Redesigning a Minibinder Against a Bacterial Cupin Domain

The target is a cupin type-2 domain-containing protein from bacteria, and the sequence used here may be only one domain of it. Cupins are known for a compact barrel built of beta strands. The binder is a minibinder of 92 residues. The structures and binding effects described here are all computed estimates, and only experiments could confirm them.

Target sequence: MKRTALKKLTWHNRFTYVKNVVCEADDLGQKGSRFQIVRFKPGKAIATHYHKKAYEIFYIHSGTGRLVMKGRSYRLQRDDIILCEPGDHHGFHNTGKTDLIVLIFKTNEIPNKDIYW
Starting binder sequence: SELMDMSGPFISFLSFPPSNPEEYRKMLKEGKELLKKLAKNHPELKDDFEPVYKKIDELEKLVAEGASKAERDAKAAEIMKLLKAIMDKLRQ

The two are predicted to dock like this:
Amino acid sequence: MKRTALKKLTWHNRFTYVKNVVCEADDLGQKGSRFQIVRFKPGKAIATHYHKKAYEIFYIHSGTGRLVMKGRSYRLQRDDIILCEPGDHHGFHNTGKTDLIVLIFKTNEIPNKDIYW
Amino acid sequence: SELMDMSGPFISFLSFPPSNPEEYRKMLKEGKELLKKLAKNHPELKDDFEPVYKKIDELEKLVAEGASKAERDAKAAEIMKLLKAIMDKLRQ
């Protein structure tokens, strides 16, 4: 059993956001799978990018902001759920006053090679 | 690699720069130093990174001089293009 809590996580700096990889492929018993949490402080963003192979599910845990996906902009709110398919250009921007926290489940990922900006 | 993991976030920063010029310049300096530190593990990319560092310095100067948003964004776009090419080489 692997058990933790959001408040207990340590956060790894990615310059404009922070991340914790909660579960890796070995934890999940499936190559190319990962569960991670990303956190954007107010005003912070990740520019649009896409993956050639990976699928992602985004769950908005808390905060507000914008998701740019496939050339359209969507307002984000708590409990939003988004499926991002290979080729879908996507980016996040915390336009709110509190942290934007996104839970991310990935499948079919090729580490370090499947991200295009 | 750590260099790949940093290059993308630096592109994101250039795409959504701080409105405060002091913060913008601070992040340019900090990002440049981090890129230089990580690039030491990739001596084969030395020539690729030299123009990146030069253009970061040019952008910092434009911000310090109060250059227009259009001028600053054009310089930022040059840096992003170079970083995307470096990321392509790292992906090989």
């Amino acid at each position: 059993m692997k058990r933790t809590a959001l408040k207990k996580l340590t956060w790894h700096n990615r310059f404009t956001y922070v991340k914790n990889v909660v579960c890796e492929a070995d934890d999940l018993g499936q190559k190319g799978s990962r569960f991670q949490i990303v956190r954007f402080k107010p005003g912070k963003a990740i520019a649009t990018h896409y993956h050639k192979k990976a699928y992602e599910i985004f769950y908005i845990h808390s905060g507000t902001g914008r998701l740019v996906m496939k050339g359209r902009s969507y307002r984000l709110q708590r409990d939003d759920i988004i499926l991002c398919e290979p080729g879908d250009h996507h980016g996040f921007h915390n336009t709110g006053k509190t942290d934007l926290i996104v839970l991310i489940f990935k499948t079919n990922e090729i580490p370090n090679k499947d991200i295009y900006w | 690699s750590e260099l790949m993991d940093m290059s993308g976030p630096f592109i994101s920063f250039l795409s959504f720069p701080p409105s405060n010029p002091e913060e913008y310049r601070k992040m340019l300096k900090e990002g440049k130093e981090l890129l230089k530190k990580l690039a030491k593990n990739h001596p084969e990319l030395k020539d690729d990174f030299e123009p990146v560092y030069k253009k970061i310095d040019e952008l910092e100067k434009l911000v310090a001089e109060g250059a227009s948003k259009a001028e600053r964004d054009a310089k930022a776009a040059e840096i992003m293009k170079l970083l995307k090419a470096i990321m392509d080489k790292l992906r090989q």

The site on the target combines strand residues K19, K44, A45, I46 and H93 with loop residues N13 to Y17, A47, K52, K113 and I115 to W117. It is rich in aromatic rings and positive charge. In the starting model, the binder's helix 1 lies across F15, R14 and W117, helix 2 meets F15 and K44, and helix 4 covers W117 and the K113 to Y116 stretch. Each mutant below is built on the reference, the best design so far, and replaces it only if it ranks better.

1. What happens if F16, in the binder's loop between helices 1 and 2, becomes tyrosine, F16Y? The mutation is predicted to be beneficial, and this mutant becomes the reference. Phenylalanine 16 rests against the target's A45, A47 and H93, and tyrosine 16 does the same. The contacts therefore don't explain the gain. One possibility is that the added hydroxyl suits a spot bordered by polar H93, while the aromatic ring is kept.

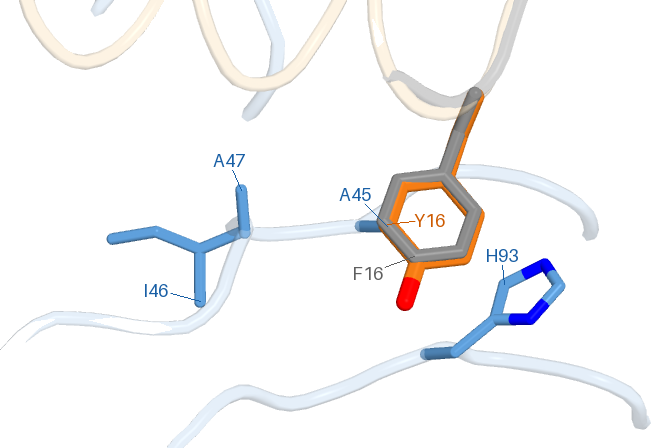
Close-up of F16Y, with the old side chain in gray, the new one in orange and target residues A45, I46, A47 and H93 in blue. Throughout, dashed lines are the polar contacts of just the one model drawn; the description keeps to bonds found in a majority of the models.

2. Can G8, on helix 1, take a side chain with a charge, as in G8D? Predicted binding is far weaker, so the reference stays. Glycine 8 only grazes the target's W117, whereas aspartate 8 presses against it. Nearby, D5 gains a salt bridge with K113 and M4 also reaches that lysine, but K84 loses its hydrogen bond to the backbone of W117 and R91 loses its packing against K113. A likely reason is that a bulkier, charged group is a poor neighbor for a large aromatic ring.

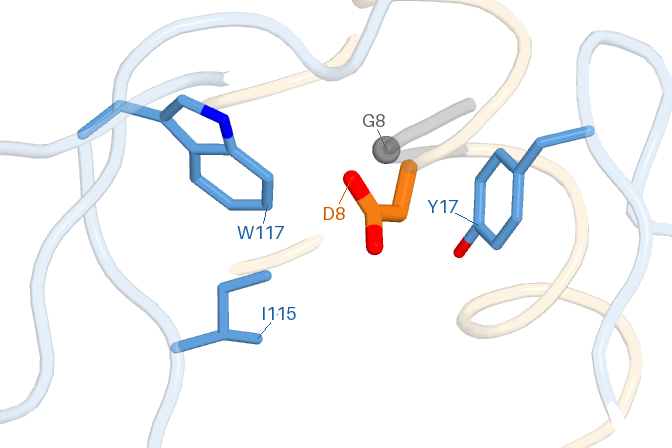
Close-up of G8D beside target residues Y17, I115 and W117.

3. What do two leucines do, one on helix 2 and one on helix 4, in E30L+K84L? This mutant ranks worse than the reference. Glutamate 30 scarcely meets F15, and leucine 30 settles against it. Leucine 84 still lies on W117 but gives up the hydrogen bond that lysine 84 makes to that residue's backbone. A leucine side chain cannot hydrogen bond, which may be the cost here, though the pair doesn't show which mutation is responsible.

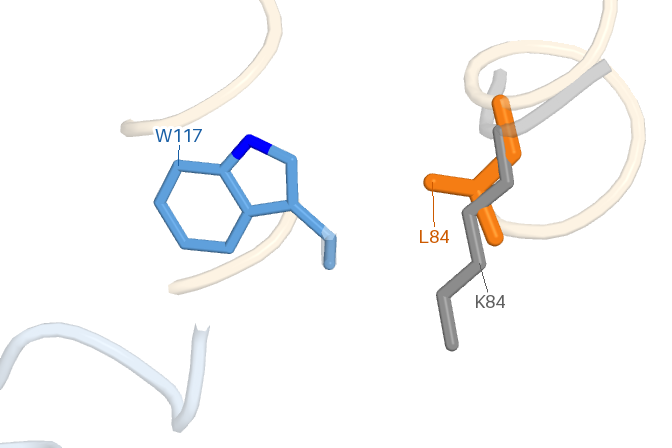
Close-up of K84L beside target residue W117.

4. How does the interface respond to a small polar residue on helix 2 and a reversed charge on helix 4, E30S+R91E? The pair is predicted to be strongly deleterious. Serine 30 touches F15 as faintly as glutamate did. Arginine 91 hydrogen bonds to the backbone of K113 and I115 and lies against K113 and Y116, while glutamate 91 keeps only Y116. K84 also loses its bond to W117. Perhaps the negative side chain cannot stand in for arginine's hydrogen bonds, but the two mutations are not separated.

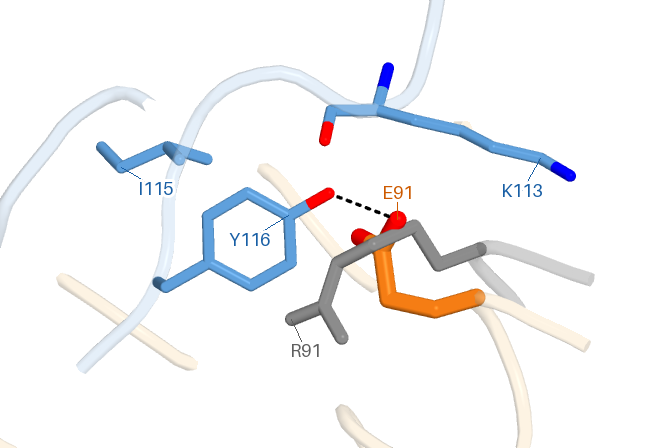
Close-up of R91E beside target residues K113, I115 and Y116.

5. Suppose helix 1 receives a large aromatic residue and helix 4 a nonpolar one, S15W+R91I. Does that help? Predicted binding is weaker. Serine 15 sits at the edge of A47, and tryptophan 15 finds no lasting contact with the target. Isoleucine 91 still covers K113 and Y116 but makes none of arginine's hydrogen bonds, as expected of a purely hydrocarbon side chain. M6 moves from F15 to R14, P9 reaches Y17, and I11 and K84 lose their holds on W117. The blame can't be divided between the two mutations.

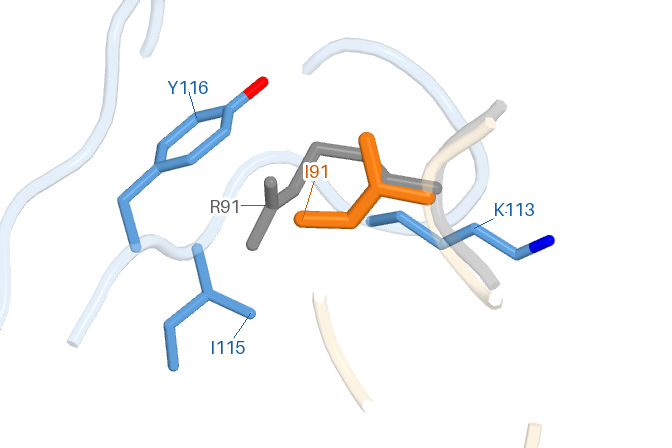
Close-up of R91I beside target residues K113, I115 and Y116.

6. Both M6, on helix 1, and M27, on helix 2, face the target's F15. What if they become isoleucine and tyrosine, M6I+M27Y? This mutant ranks far worse. Isoleucine 6 has no dependable contact, and tyrosine 27 merely brushes F15 and K44. The K84 bond to W117 disappears as well. The long, flexible methionines probably fit around F15 better than these replacements, although the pair cannot say which loss matters more.

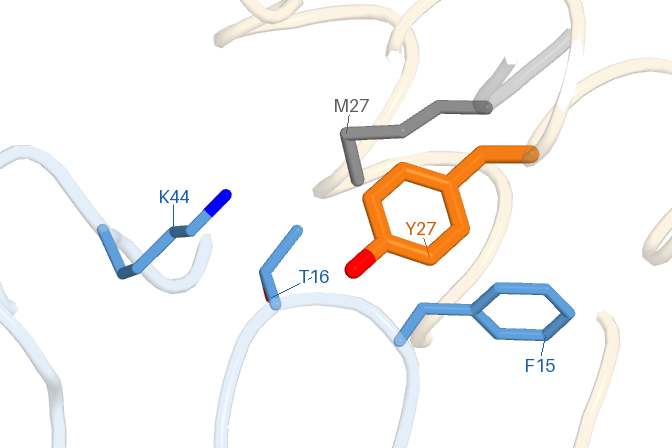
Close-up of M27Y beside target residues F15, T16 and K44.

7. Would asparagine on helix 1 together with leucine on helix 4, S15N+K84L, change the picture? The pair is predicted to weaken binding. Asparagine 15 makes fuller contact with A47 than serine did, and leucine 84 stays against W117 without lysine's hydrogen bond. M6 picks up R14, while R91 lets go of K113's side chain. As in the earlier mutant carrying K84L, the missing hydrogen bond is a plausible cause, but again another mutation came with it.

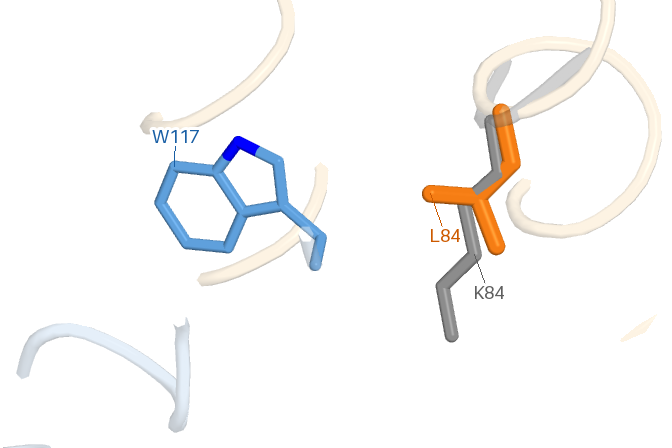
Close-up of K84L, made together with S15N, beside target residue W117.

8. If position 91 keeps its positive charge and position 15 grows, as in S15M+R91K, what follows? Predicted binding is weaker, and the reference is unchanged. Methionine 15 lies against A47. Lysine 91 keeps a hydrogen bond to the backbone of I115 and its contact with Y116, but loses K113. M6 trades F15 for R14, and K84 loses its bond to W117. Lysine carries arginine's charge but has fewer groups for hydrogen bonding, which may account for part of the loss.

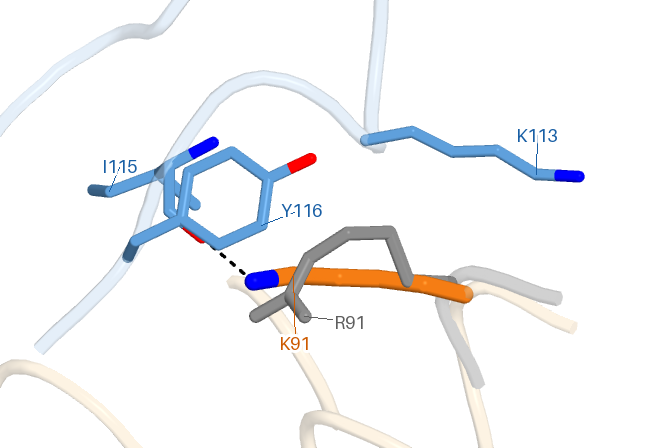
Close-up of R91K beside target residues K113, I115 and Y116.

9. Can an aromatic ring take over from arginine on helix 4, with R91Y alone? It is predicted to be deleterious. That is surprising, because tyrosine 91 retains the hydrogen bonds to the backbone of K113 and I115 and the packing on K113 and Y116. D5 even gains a salt bridge with K113, and L34 comes to rest on F15. The contacts offer no explanation, a reminder that a fuller interface is not always a better-ranked one.

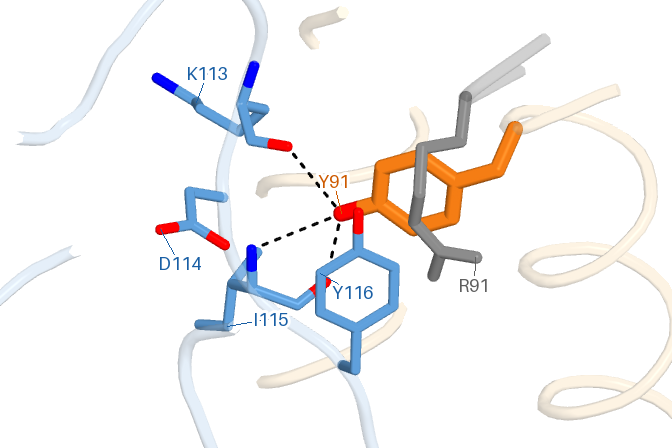
Close-up of R91Y beside target residues K113, D114, I115 and Y116.

10. What if two nonpolar residues on helix 1 are exchanged for other nonpolar ones, F10M+I11L? This mutant ranks worse. Phenylalanine 10 lies on F15, but methionine 10 has no reliable partner. Leucine 11 holds W117 just as isoleucine did. Around them, L3 gains W117 and M4 gains I46 and H49, while M6 leaves F15, P9 leaves R14 and S12 no longer packs on A47. Losing an aromatic ring beside F15 is a reasonable suspect, though the pair leaves it unproven.

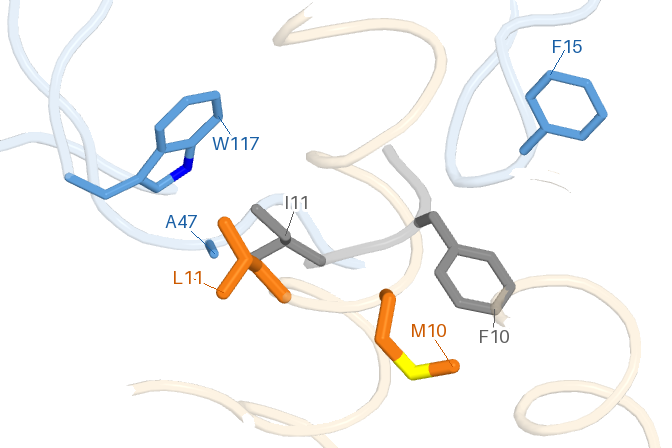
Close-up of F10M and I11L beside target residues F15, A47 and W117.

11. Should M27, on helix 2, be aromatic to match F15, as in M27F? By itself, this mutation is predicted to weaken binding. Methionine 27 sits against F15, but phenylalanine 27 leaves it and just skims K44. M6 gains R14 and P9 gains F15, without rescuing the prediction. The stiffer ring may fit this spot less well than methionine's flexible chain, which would also agree with the poor showing of the mutant that carries M27Y.

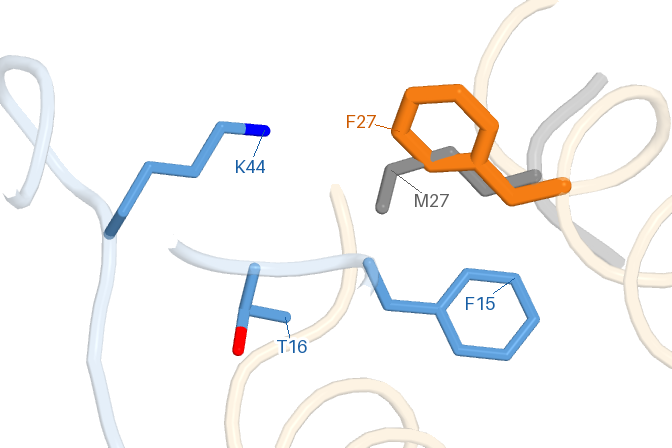
Close-up of M27F beside target residues F15, T16 and K44.

12. What do a polar residue and a smaller one do on helix 1, in M6Q+P9A? Predicted binding is weaker. Glutamine 6 exchanges methionine's packing on F15 for a hydrogen bond to the backbone of N13. Alanine 9 stays on R14 and adds F15, and E2 forms a salt bridge with R14. K84 loses its bond to W117. A polar side chain is probably a poor substitute for a nonpolar one beside F15, but the two mutations are tested only together.

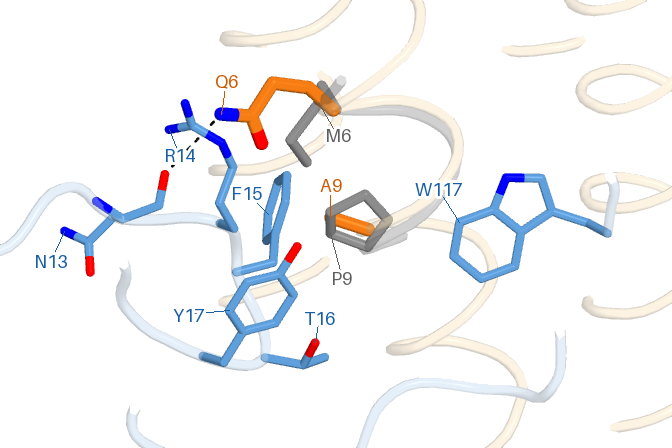
Close-up of M6Q and P9A beside target residues N13, R14, F15, T16, Y17 and W117.

13. Position 91 again, now with a long, flexible, nonpolar side chain: what does R91M do? Alone, it is predicted to be deleterious. Methionine 91 still packs against K113 and Y116 but drops the hydrogen bonds to the backbone of K113 and I115, which its side chain is poorly equipped to make. M4 and D5 both gain K113, and M6 gains R14. Those additions evidently do not make up the difference in the prediction.

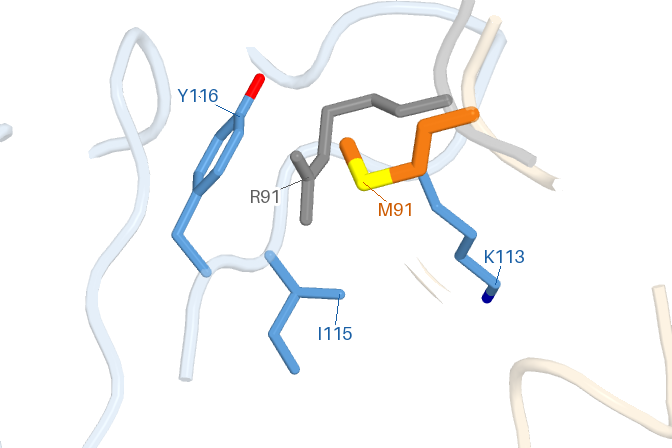
Close-up of R91M beside target residues K113, I115 and Y116.

14. How does helix 1 fare when it loses a negative charge and gains a positive one, D5V+P9K? This mutant ranks far worse. Aspartate 5 is near N112, and valine 5 only skims I115 and W117. Lysine 9 touches R14, F15 and Y17, more than proline did, yet it brings a positive charge close to that of R14. Meanwhile I11 and K84 lose W117. Repulsion between like charges is the likely problem, although D5V may contribute.

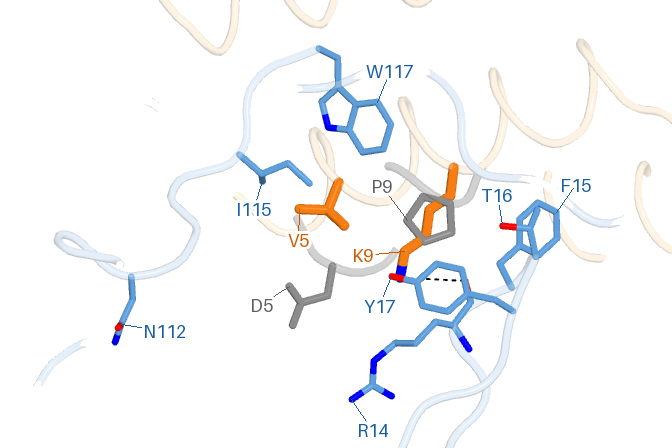
Close-up of D5V and P9K beside target residues R14, F15, T16, Y17, N112, I115 and W117.

15. And a short acid on helix 4, R91D, with nothing else changed? Predicted binding is far weaker. Aspartate 91 holds on to Y116 but has none of arginine's hydrogen bonds to K113 and I115 and no packing on K113. I11 and K84 lose contacts with W117 too. As with glutamate, a negative side chain seems unable to replace those bonds. Simple attraction to positively charged K113 clearly does not rescue it.

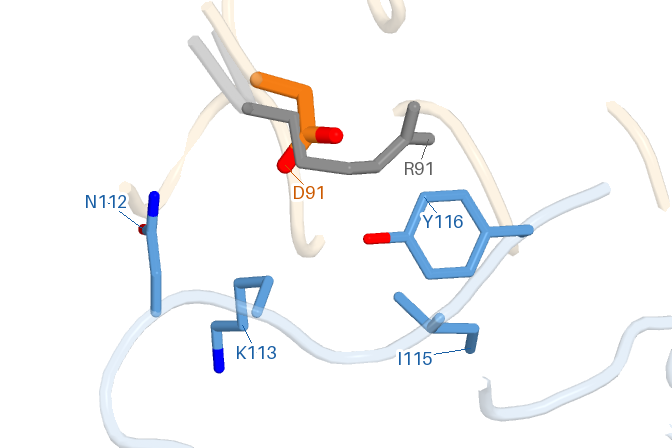
Close-up of R91D beside target residues N112, K113, I115 and Y116.

16. What about small polar residues at both ends of the site, P9N on helix 1 and R91S on helix 4, as P9N+R91S? The pair is predicted to strengthen binding, and this mutant becomes the reference. Proline 9 only packs on R14, while asparagine 9 hydrogen bonds to its backbone and lies on Y17. Serine 91 keeps a hydrogen bond to the backbone of I115 and contact with Y116, but gives up K113. D5 now packs on R14 and forms a salt bridge with K19, and M4 reaches K113, though K84 loses its bond to W117. Asparagine's ability to hydrogen bond, which proline's side chain lacks, may help, but credit stays with the pair.

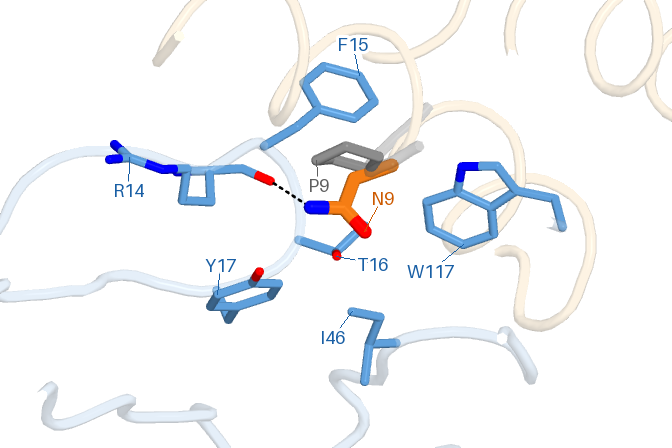
Close-up of P9N beside target residues R14, F15, T16, Y17, I46 and W117.

17. With this new reference, what if M6 becomes aromatic and M27 becomes leucine, M6Y+M27L? The mutant ranks far worse. Methionine 6 rests on N13 and R14, which tyrosine 6 barely reaches. Leucine 27 stays on F15, as methionine did. N9 adds packing on R14, but D5 loses both its packing and its salt bridge there, and M4 loses K113. The rigid tyrosine ring may disturb this end of helix 1, though M27L can't be cleared.

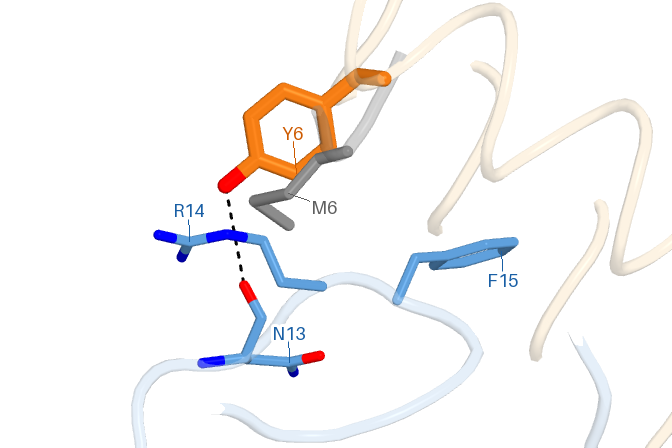
Close-up of M6Y beside target residues N13, R14 and F15.

18. Finally, how do a reshaped nonpolar residue on helix 2 and an aromatic one on helix 4 behave together, L34I+D88F? They are predicted to be beneficial, and the mutant becomes the reference. Isoleucine 34 occupies F15 as leucine did. Aspartate 88 hydrogen bonds to the backbone of W117, whereas phenylalanine 88 packs on Y116 instead. S91 gains a hydrogen bond to the backbone of K113, and M4 loses that lysine. An aromatic ring is a natural partner for Y116, which may favor D88F, but L34I is not tested separately.

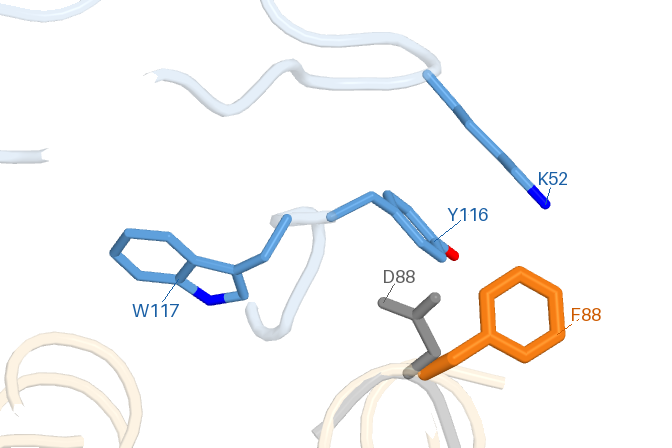
Close-up of D88F beside target residues K52, Y116 and W117.

The last reference is the overall best, and it ranks far better than the starting design. It carries F16Y, P9N, R91S, L34I and D88F.

Final binder sequence: SELMDMSGNFISFLSYPPSNPEEYRKMLKEGKEILKKLAKNHPELKDDFEPVYKKIDELEKLVAEGASKAERDAKAAEIMKLLKAIMFKLSQ

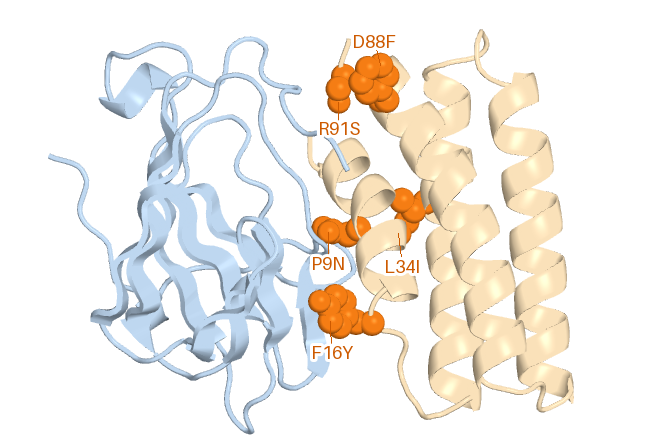
The whole final complex, with the target in pale blue, the binder in pale orange and the side chains that differ from the start as orange spheres.

What, then, does this target want from a binder? The predictions favor a nonpolar cradle around F15, built from M6, F10, F13, M27 and I34. Methionine is the safest choice at 27, where phenylalanine alone ranks worse and tyrosine and leucine appear only in mutants that rank far worse. At 6, isoleucine, glutamine and tyrosine all appear in losing pairs, so methionine is favored there with less certainty.

Near R14, position 9 seems to want a neutral side chain that can hydrogen bond. Asparagine appears in a winning pair, lysine in a badly losing one. An acid at 5 can pair with R14 and K19 in the final model. At 16, an aromatic residue suits the surface by A45 and H93, and tyrosine is predicted to be better than phenylalanine.

On helix 4, position 91 favors serine, judged only alongside P9N. Acids there are the choice to avoid most, and tyrosine and methionine also rank worse when tested alone. Phenylalanine at 88 looks favorable against Y116, with L34I sharing the credit. Lysine at 84 is worth keeping, since leucine appears there only in losing pairs, yet its hydrogen bond to W117 is not essential, because a winning mutant lacks it.

Leave glycine at 8, where aspartate is strongly disfavored, and serine at 15, where every replacement tried belongs to a losing pair. S12, bonded to the backbone of A47, and E23, paired with K44, are never mutated, so their importance is suggested by the model but untested.